The target is glutaredoxin from Alphaproteobacteria: MTDIKTAIKDLITTNDVVVYMRGTPNAPRCGFSATVVEIMKRVGAPYTAVNADENHDHWEALAEINDWPTMPQIFVKGEFIGGCDILREMYQSGELEQLLHDKGVTHTHGGHDHGHGGGCCGGH

The starting binder is a nanobody, numbered sequentially along its chain: QVQLVESGGGLVQPGGSLRLSCAASGFTFSESLMNWVRQPPGKGLEWVSDIWYEDGFRTYVDSVEGRFTIIRDNDKKMVYLQMTSLKTEDTAVYYCAKDNEGPGEDPFVHEGQGTQVTVSS

This is the structural model for those sequences.
Amino acid sequence: MTDIKTAIKDLITTNDVVVYMRGTPNAPRCGFSATVVEIMKRVGAPYTAVNADENHDHWEALAEINDWPTMPQIFVKGEFIGGCDILREMYQSGELEQLLHDKGVTHTHGGHDHGHGGGCCGGH
Amino acid sequence: QVQLVESGGGLVQPGGSLRLSCAASGFTFSESLMNWVRQPPGKGLEWVSDIWYEDGFRTYVDSVEGRFTIIRDNDKKMVYLQMTSLKTEDTAVYYCAKDNEGPGEDPFVHEGQGTQVTVSS
């Protein structure tokens, strides 16, 4: 009998950022997951994506563990930080960049909502 | 109950333009993440674009970025997809959609008939 909670803990603690999502980064299956992928791209932070549609045991366990029944779900250094709405709010306020900095997670951009490929001043 | 009515499709040559429209009712439109999805011939649904309700934050699948623009009008409860530089691979039935939640369900609520876009020389 496999303990799914142990498997999830191993994944989220051995990878700096883990994003559970619907679909994949190249083919998201819902708008919330697509938004998270775009935010991670804008901050330039590498992440491990898990397609929850193909990992229903992870989904069910996470819904119970986090009391959070929906996708996406984002983890930074083993800590659940929320879903799409929270991540977007943190991105817009600059708190996401601060969190990544404080936890020592590699990232390449410091702005919110405008940072394609360089700072907050209109790259791209 | 959710009602979504798409229109504006048609036959167009490569390089052409179309503007799709979606009239929404039966839910709180001004608090909903709205999407365009499409179904190419013989394939499943593909997500195309979304637009957020508060700040107009927009995302696009890579293959349409720079060519398509999603627009919303909360007062009229309308979503649009302005398509330019159309390609034959854009041929599909286009649906507007509201995100669905929970495992085991279609990720999108797309109750409309859709609107056919055919790009052909």

Every structure and every effect on binding described here is computed rather than measured.

The first design puts alanine in place of the binder's Phe108, whose ring rests against the target's Arg29 and Cys30. Computed binding goes down, so the starting nanobody remains the running best. Ala108 makes no lasting contact, probably because a methyl group is too short to reach the surface the ring covers.

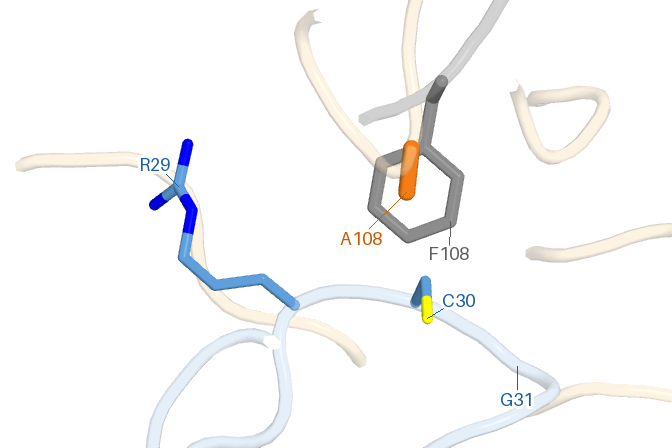
Alanine in place of Phe108, with the old side chain gray, the new one orange and the target's Arg29, Cys30 and Gly31 blue. These views use one predicted model apiece and draw its polar contacts as dashes; the text counts only contacts that most of the models share.

The next design combines alanine in place of Leu33 with tryptophan in place of Phe57. On the target, the leucine touches Gly31 and Phe32, and the phenylalanine touches Thr35, Glu38, Arg42 and Tyr91. This is expected to be a weaker binder, and the pair is dropped. Trp57 lies against target Ile39, Arg42, Arg88 and Tyr91, but Ala33 has no stable partner, and binder Trp52 loses its packing and hydrogen bond with target Thr35. Either swap could be responsible.

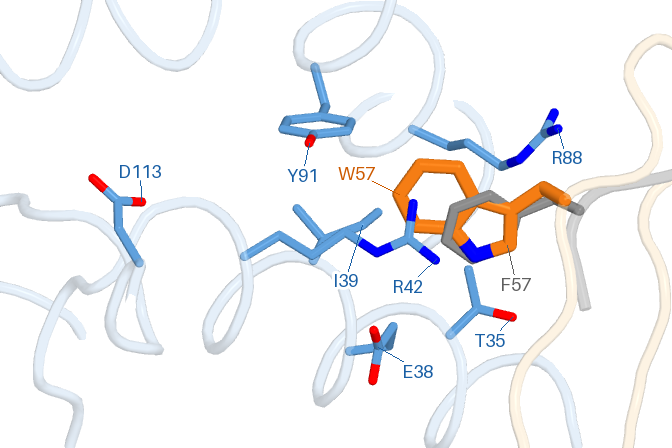
Tryptophan in place of Phe57, with target residues including Ile39, Arg42, Arg88 and Tyr91.

Isoleucine in place of Leu33 comes with glutamine in place of Asn100. The leucine covers target Gly31 and Phe32, while the asparagine has no regular contact. Computed binding falls, and neither swap is kept. Ile33 touches only Phe32, and Gln100 stays unengaged. Isoleucine branches nearer the backbone and may fit this spot less well, though its effect is not isolated.

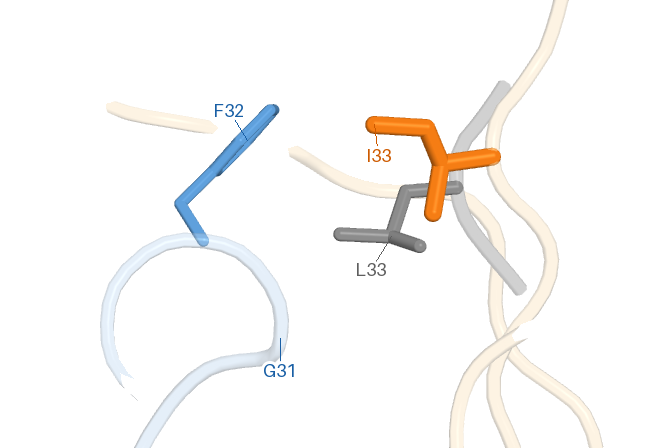
Isoleucine in place of Leu33, beside target Gly31 and Phe32.

Tyrosine goes in place of Gly104, a binder residue with no consistent hold on the target. The design is expected to be a stronger binder and becomes the running best. Tyr104 hydrogen-bonds to target Arg22 through its backbone. Since glycine is very flexible, the larger residue may help by settling the loop into a shape that offers this bond.

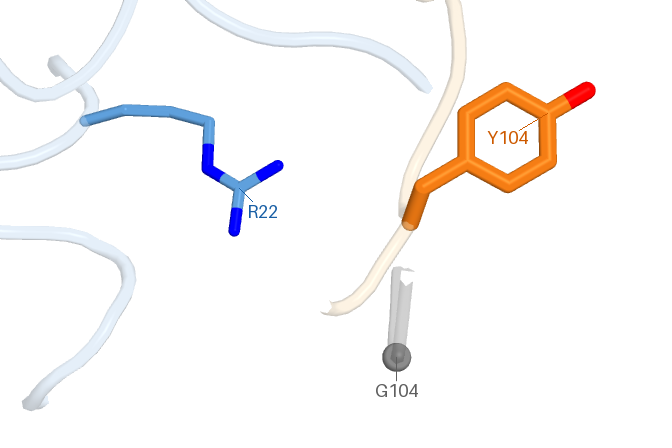
Tyrosine in place of Gly104 near target Arg22, with the old binder laid onto the new pose.

With Tyr104 carried forward, the binder takes tyrosine in place of Gly102 and glutamate in place of Phe108. The glycine grazes target Arg22 and Thr70, and the phenylalanine lies on Arg29 and Cys30. Computed binding goes down, leaving the running best unchanged. Tyr102 only brushes target Pro69 and Thr70, and Glu108 finds no steady partner despite the nearby arginine. Lost nonpolar packing at 108 is a plausible cause, but the tyrosine may contribute.

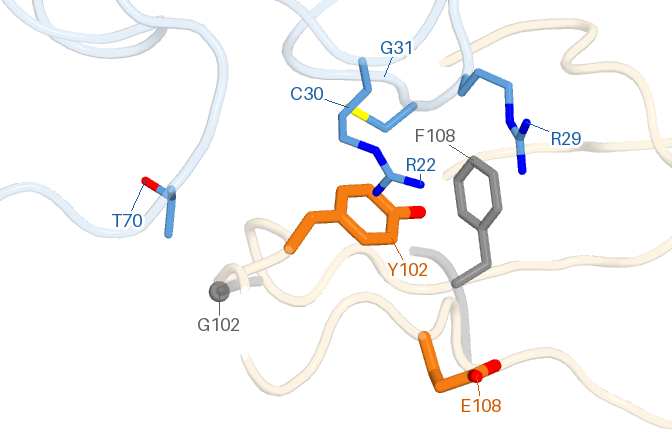
Tyrosine in place of Gly102 and glutamate in place of Phe108, with target Arg22, Arg29, Cys30, Gly31 and Thr70.

Another design has arginine in place of Phe108, again replacing the ring that meets target Arg29 and Cys30. A weaker binder is expected, and the swap is set aside. Arg108 merely skims Arg29. A close approach of like charges, binder Glu65 and target Glu38, disappears without rescuing the design. Arginine has ample length, so the trouble is probably its charge, which suits neither nonpolar packing nor a neighbouring arginine.

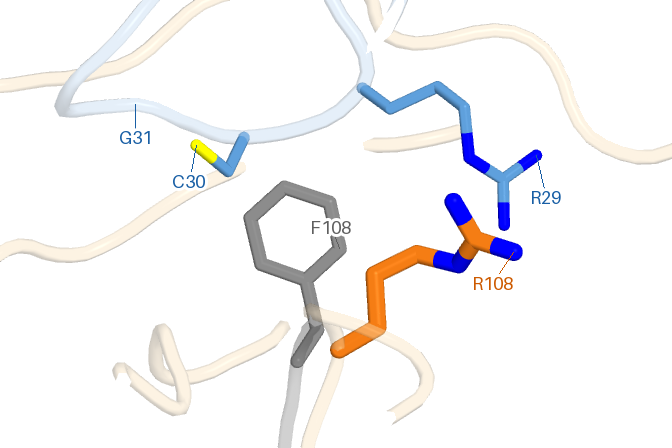
Arginine in place of Phe108, near target Arg29, Cys30 and Gly31.

Serine in place of Leu33 changes the side chain lying over target Gly31 and Phe32. Computed binding drops, so leucine stays. Ser33 makes no reliable contact. Binder Thr59 gains a contact with target Ala34, but binder Asp50 and Trp52 both lose hydrogen bonds to target Thr35. Leucine's bulk seems to support the neighbouring interactions as well as its own.

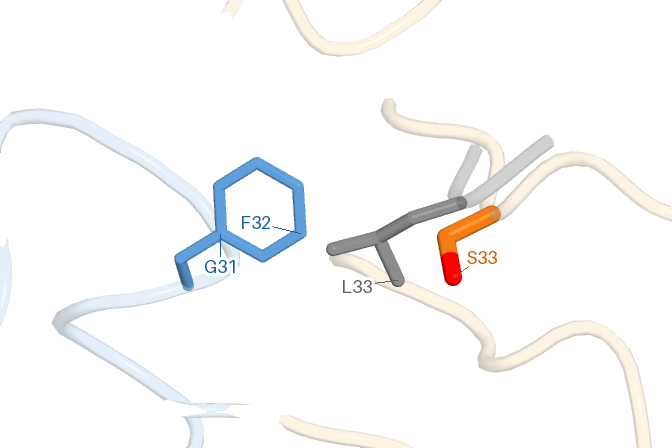
Serine in place of Leu33, beside target Gly31 and Phe32.

Tryptophan in place of Phe57 is now paired with leucine in place of Leu108's original residue, Phe108. In the running best, Phe57 touches target Thr35, Glu38, Ile39, Arg42 and Tyr91, and Phe108 touches target Arg29 and Cys30. Computed binding goes up, and both swaps join the running best. Trp57 meets target Ile39, Arg42, Arg88 and Tyr91, while Leu108 retains Cys30. Target Gly31 also gains a backbone hydrogen bond from binder Asn35 and packing from binder Asp99. The broad indole may suit the helical surface while leucine preserves a nonpolar contact, but neither can be credited alone.

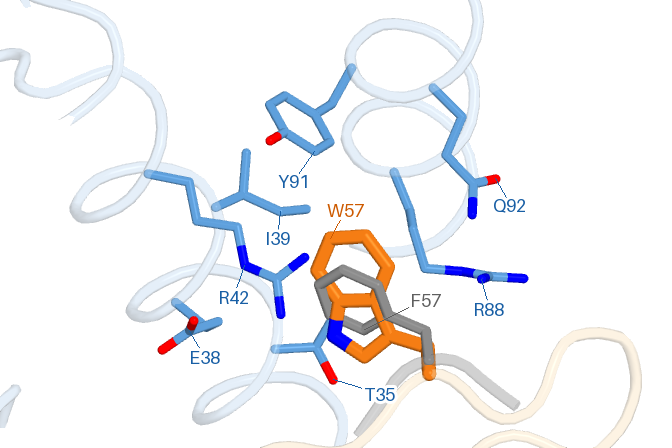
Tryptophan in place of Phe57, among target residues including Thr35, Ile39, Arg42, Arg88 and Tyr91.

On this background, alanine in place of Leu33 is tried alone, at the contact with target Gly31 and Phe32. The design is expected to be a much weaker binder and is discarded. Ala33 loses both contacts and the binder shifts. Its Trp47 and Trp57 pick up contacts, but its Asn35, Asp50 and Trp52 all lose hydrogen bonds. This suggests that leucine helps seat the whole binding face.

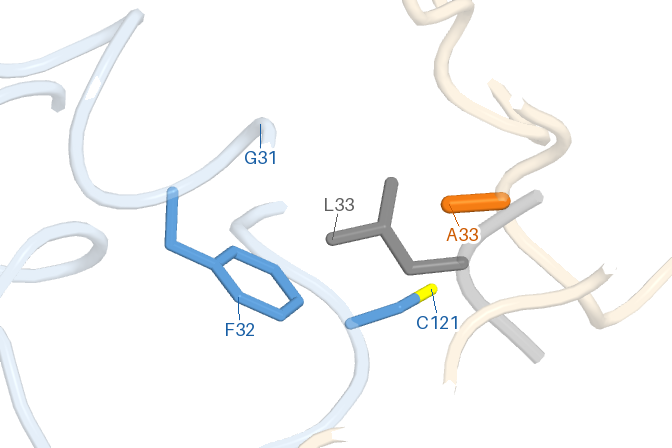
Alanine in place of Leu33, with target Gly31, Phe32 and Cys121.

Next comes isoleucine in place of Glu101, which has no persistent target contact. Computed binding is essentially unchanged, and the running best keeps glutamate. Ile101 does settle against target Phe32, and the contacts do not explain why this brings no benefit. An added nonpolar contact need not improve a prediction.

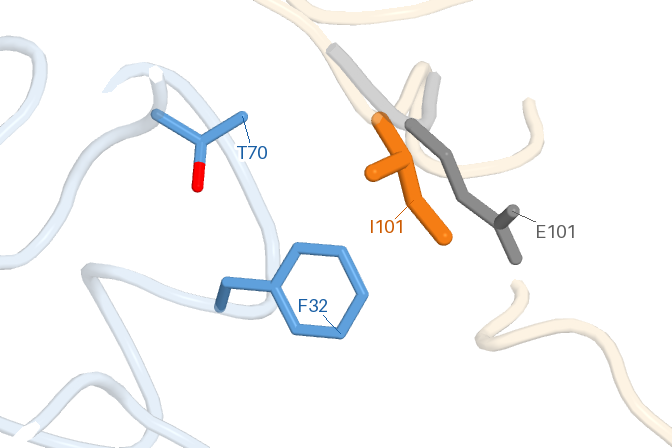
Isoleucine in place of Glu101, near target Phe32 and Thr70.

Asparagine in place of Pro107 alters a residue nestled against target Arg22, Arg29 and Cys30. The expected result is a weaker binder, so proline is retained. Asn107 hydrogen-bonds to Arg22 but gives up the packing, and binder Asn35 and Asp99 lose bonds to the backbone of target Gly31 and Phe32, respectively. Proline's rigid ring may organize the loop in a way that a new polar contact cannot replace.

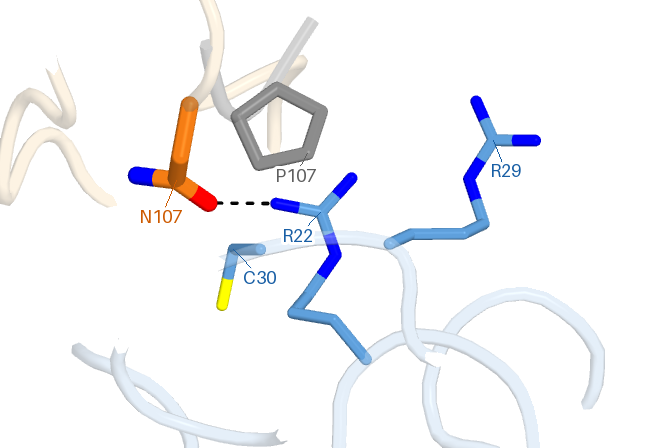
Asparagine in place of Pro107, with target Arg22, Arg29 and Cys30.

The binder then receives aspartate in place of Leu108, which leans on target Cys30. Computed binding goes down sharply, and leucine remains. Asp108 holds no contact, and the backbone hydrogen bonds from binder Tyr104 to target Arg22 and from binder Glu105 to target Arg29 vanish. Aspartate resembles leucine in outline but is costly to remove from water. Together with the alanine, glutamate and arginine designs, this points to a need for nonpolar bulk here.

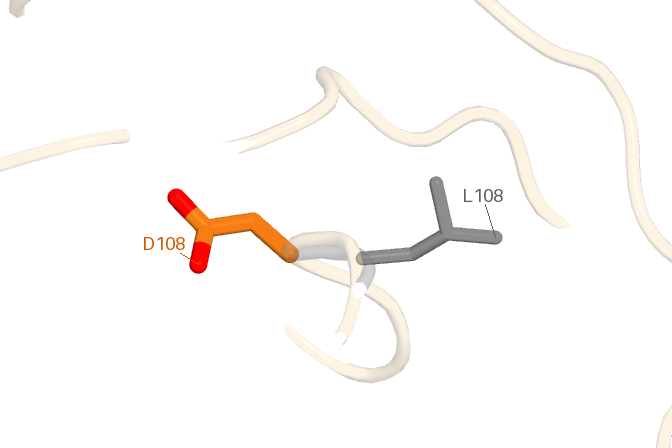
Aspartate in place of Leu108, with the old binder laid onto the new pose and no target residue close enough to draw.

Asparagine in place of Glu54 accompanies tyrosine in place of Asp55. The glutamate only lightly touches target Arg88, whereas the aspartate forms a salt bridge with it and a hydrogen bond to target Gln92. This design is expected to be a far weaker binder and is not kept. Asn54 still grazes Arg88, while Tyr55 engages nothing steadily. The lost salt bridge is the likeliest cause, although both swaps remove negative charge near the arginine.

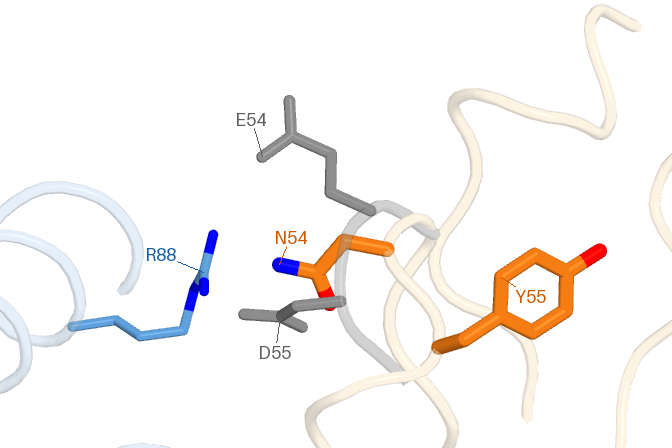
Asparagine in place of Glu54 and tyrosine in place of Asp55 near target Arg88, with the old binder laid onto the new pose.

Tryptophan in place of Pro107 revisits the contact with target Arg22, Arg29 and Cys30. Computed binding falls steeply, and the running best stands. Trp107 touches Arg29 and Cys30 but not Arg22. Binder Tyr104 reaches target Trp59 yet loses its bond to Arg22, and binder Asn35 loses its bond to target Gly31. The large ring probably disturbs a loop that compact proline holds in shape.

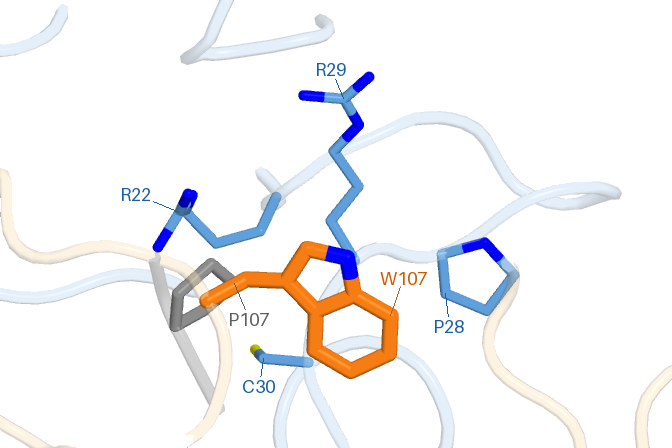
Tryptophan in place of Pro107, with target Arg22, Pro28, Arg29 and Cys30.

Alanine in place of Asp50 is combined with isoleucine in place of Pro107. On the target, the aspartate touches Gly31 and hydrogen-bonds to Thr35, while the proline meets Arg22, Arg29 and Cys30. A much weaker binder is expected, so both swaps are dropped. Ala50 scarcely reaches Gly31, and its side chain cannot hydrogen-bond. Ile107 keeps Arg22 and Cys30 but loses Arg29, as does the backbone of binder Glu105. The missing polar group and the missing ring could each matter.

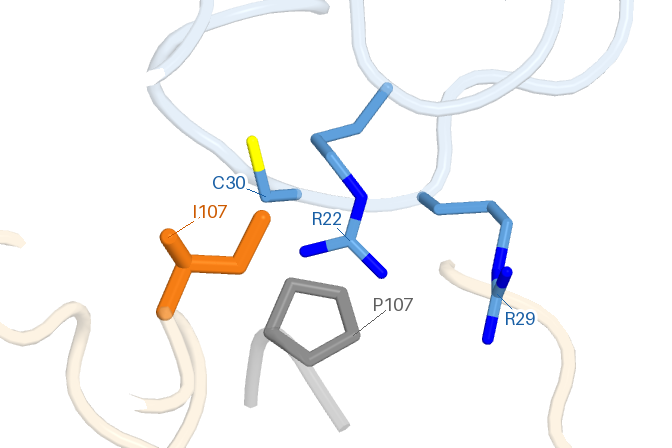
Isoleucine in place of Pro107, with target Arg22, Arg29 and Cys30.

Leucine goes in place of the binder's Asn35, which hydrogen-bonds to the backbone of target Gly31. Computed binding goes down by a large margin, and asparagine stays. Leu35 hardly contacts Gly31, and the bonds from binder Asp50 to target Thr35 and from binder Tyr104 to target Arg22 also disappear. The two side chains are similar in size, so the polar amide is probably what this position needs.

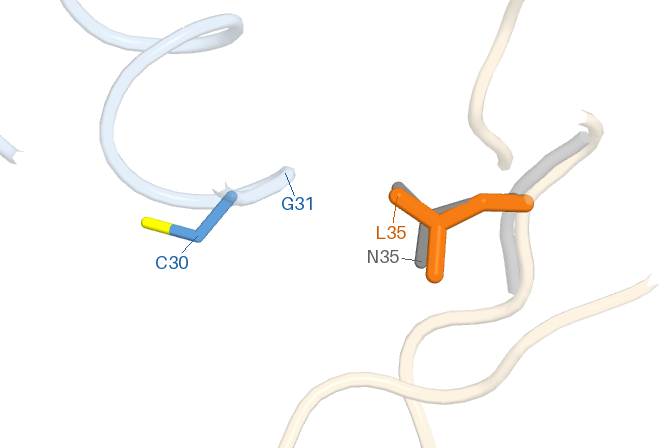
Leucine in place of Asn35, beside target Cys30 and Gly31.

Glutamate in place of Asp50 lengthens the side chain that touches target Gly31 and hydrogen-bonds to target Thr35. The design is expected to be a stronger binder and takes over as the running best. Glu50 keeps those interactions, lies against Thr35 and bonds to its backbone too, while binder Trp57 also comes into contact with Thr35. The extra methylene apparently lets the same acidic group reach a backbone partner that aspartate misses.

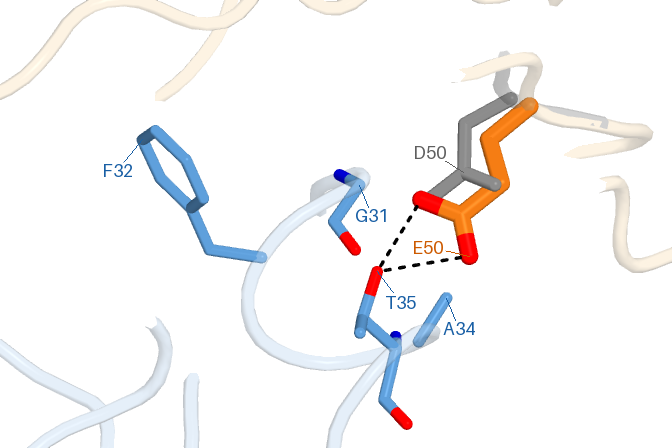
Glutamate in place of Asp50, with target Gly31, Phe32, Ala34 and Thr35.

This last design is the best overall. It carries Glu50, Trp57, Tyr104 and Leu108, has a confidently predicted interface, and is expected to be a much stronger binder than the starting nanobody.

Its sequence is: QVQLVESGGGLVQPGGSLRLSCAASGFTFSESLMNWVRQPPGKGLEWVSEIWYEDGWRTYVDSVEGRFTIIRDNDKKMVYLQMTSLKTEDTAVYYCAKDNEGPYEDPLVHEGQGTQVTVSS

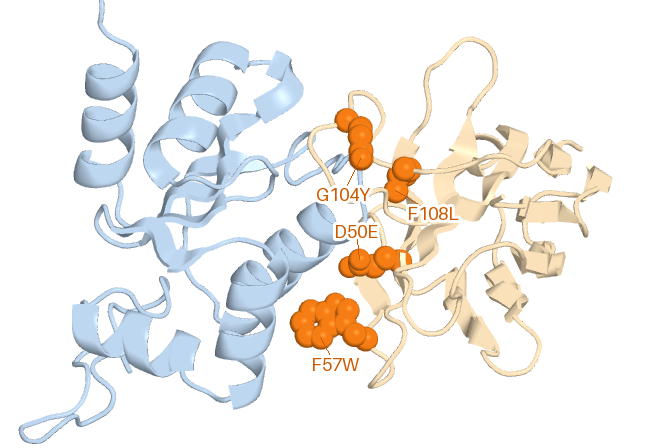
The whole final complex, with the target pale blue, the binder pale orange and the side chains that differ from the start as orange spheres.

The predictions favor a binder that combines close packing with hydrogen bonds around the target's Gly31, Phe32 and Thr35. On the binder, that means leucine at 33 and tryptophan at 52 for packing, with an amide at 35, the longer acid at 50 and aspartate at 99 to meet the target's backbone. Along the target's helices, they favor an acid at binder position 55 facing Arg88 and an aromatic ring at 57, where tryptophan improves computed binding only in a design that also has Leu108.

Against the target's Arg22, Arg29 and Cys30, the favored binder loop has tyrosine rather than glycine at 104, proline at 107 and a sizeable nonpolar side chain at 108. The predictions argue against shrinking Leu33, replacing Pro107, putting alanine or a charge at 108, or giving up the hydrogen bonds and salt bridge made by binder positions 35, 50 and 55.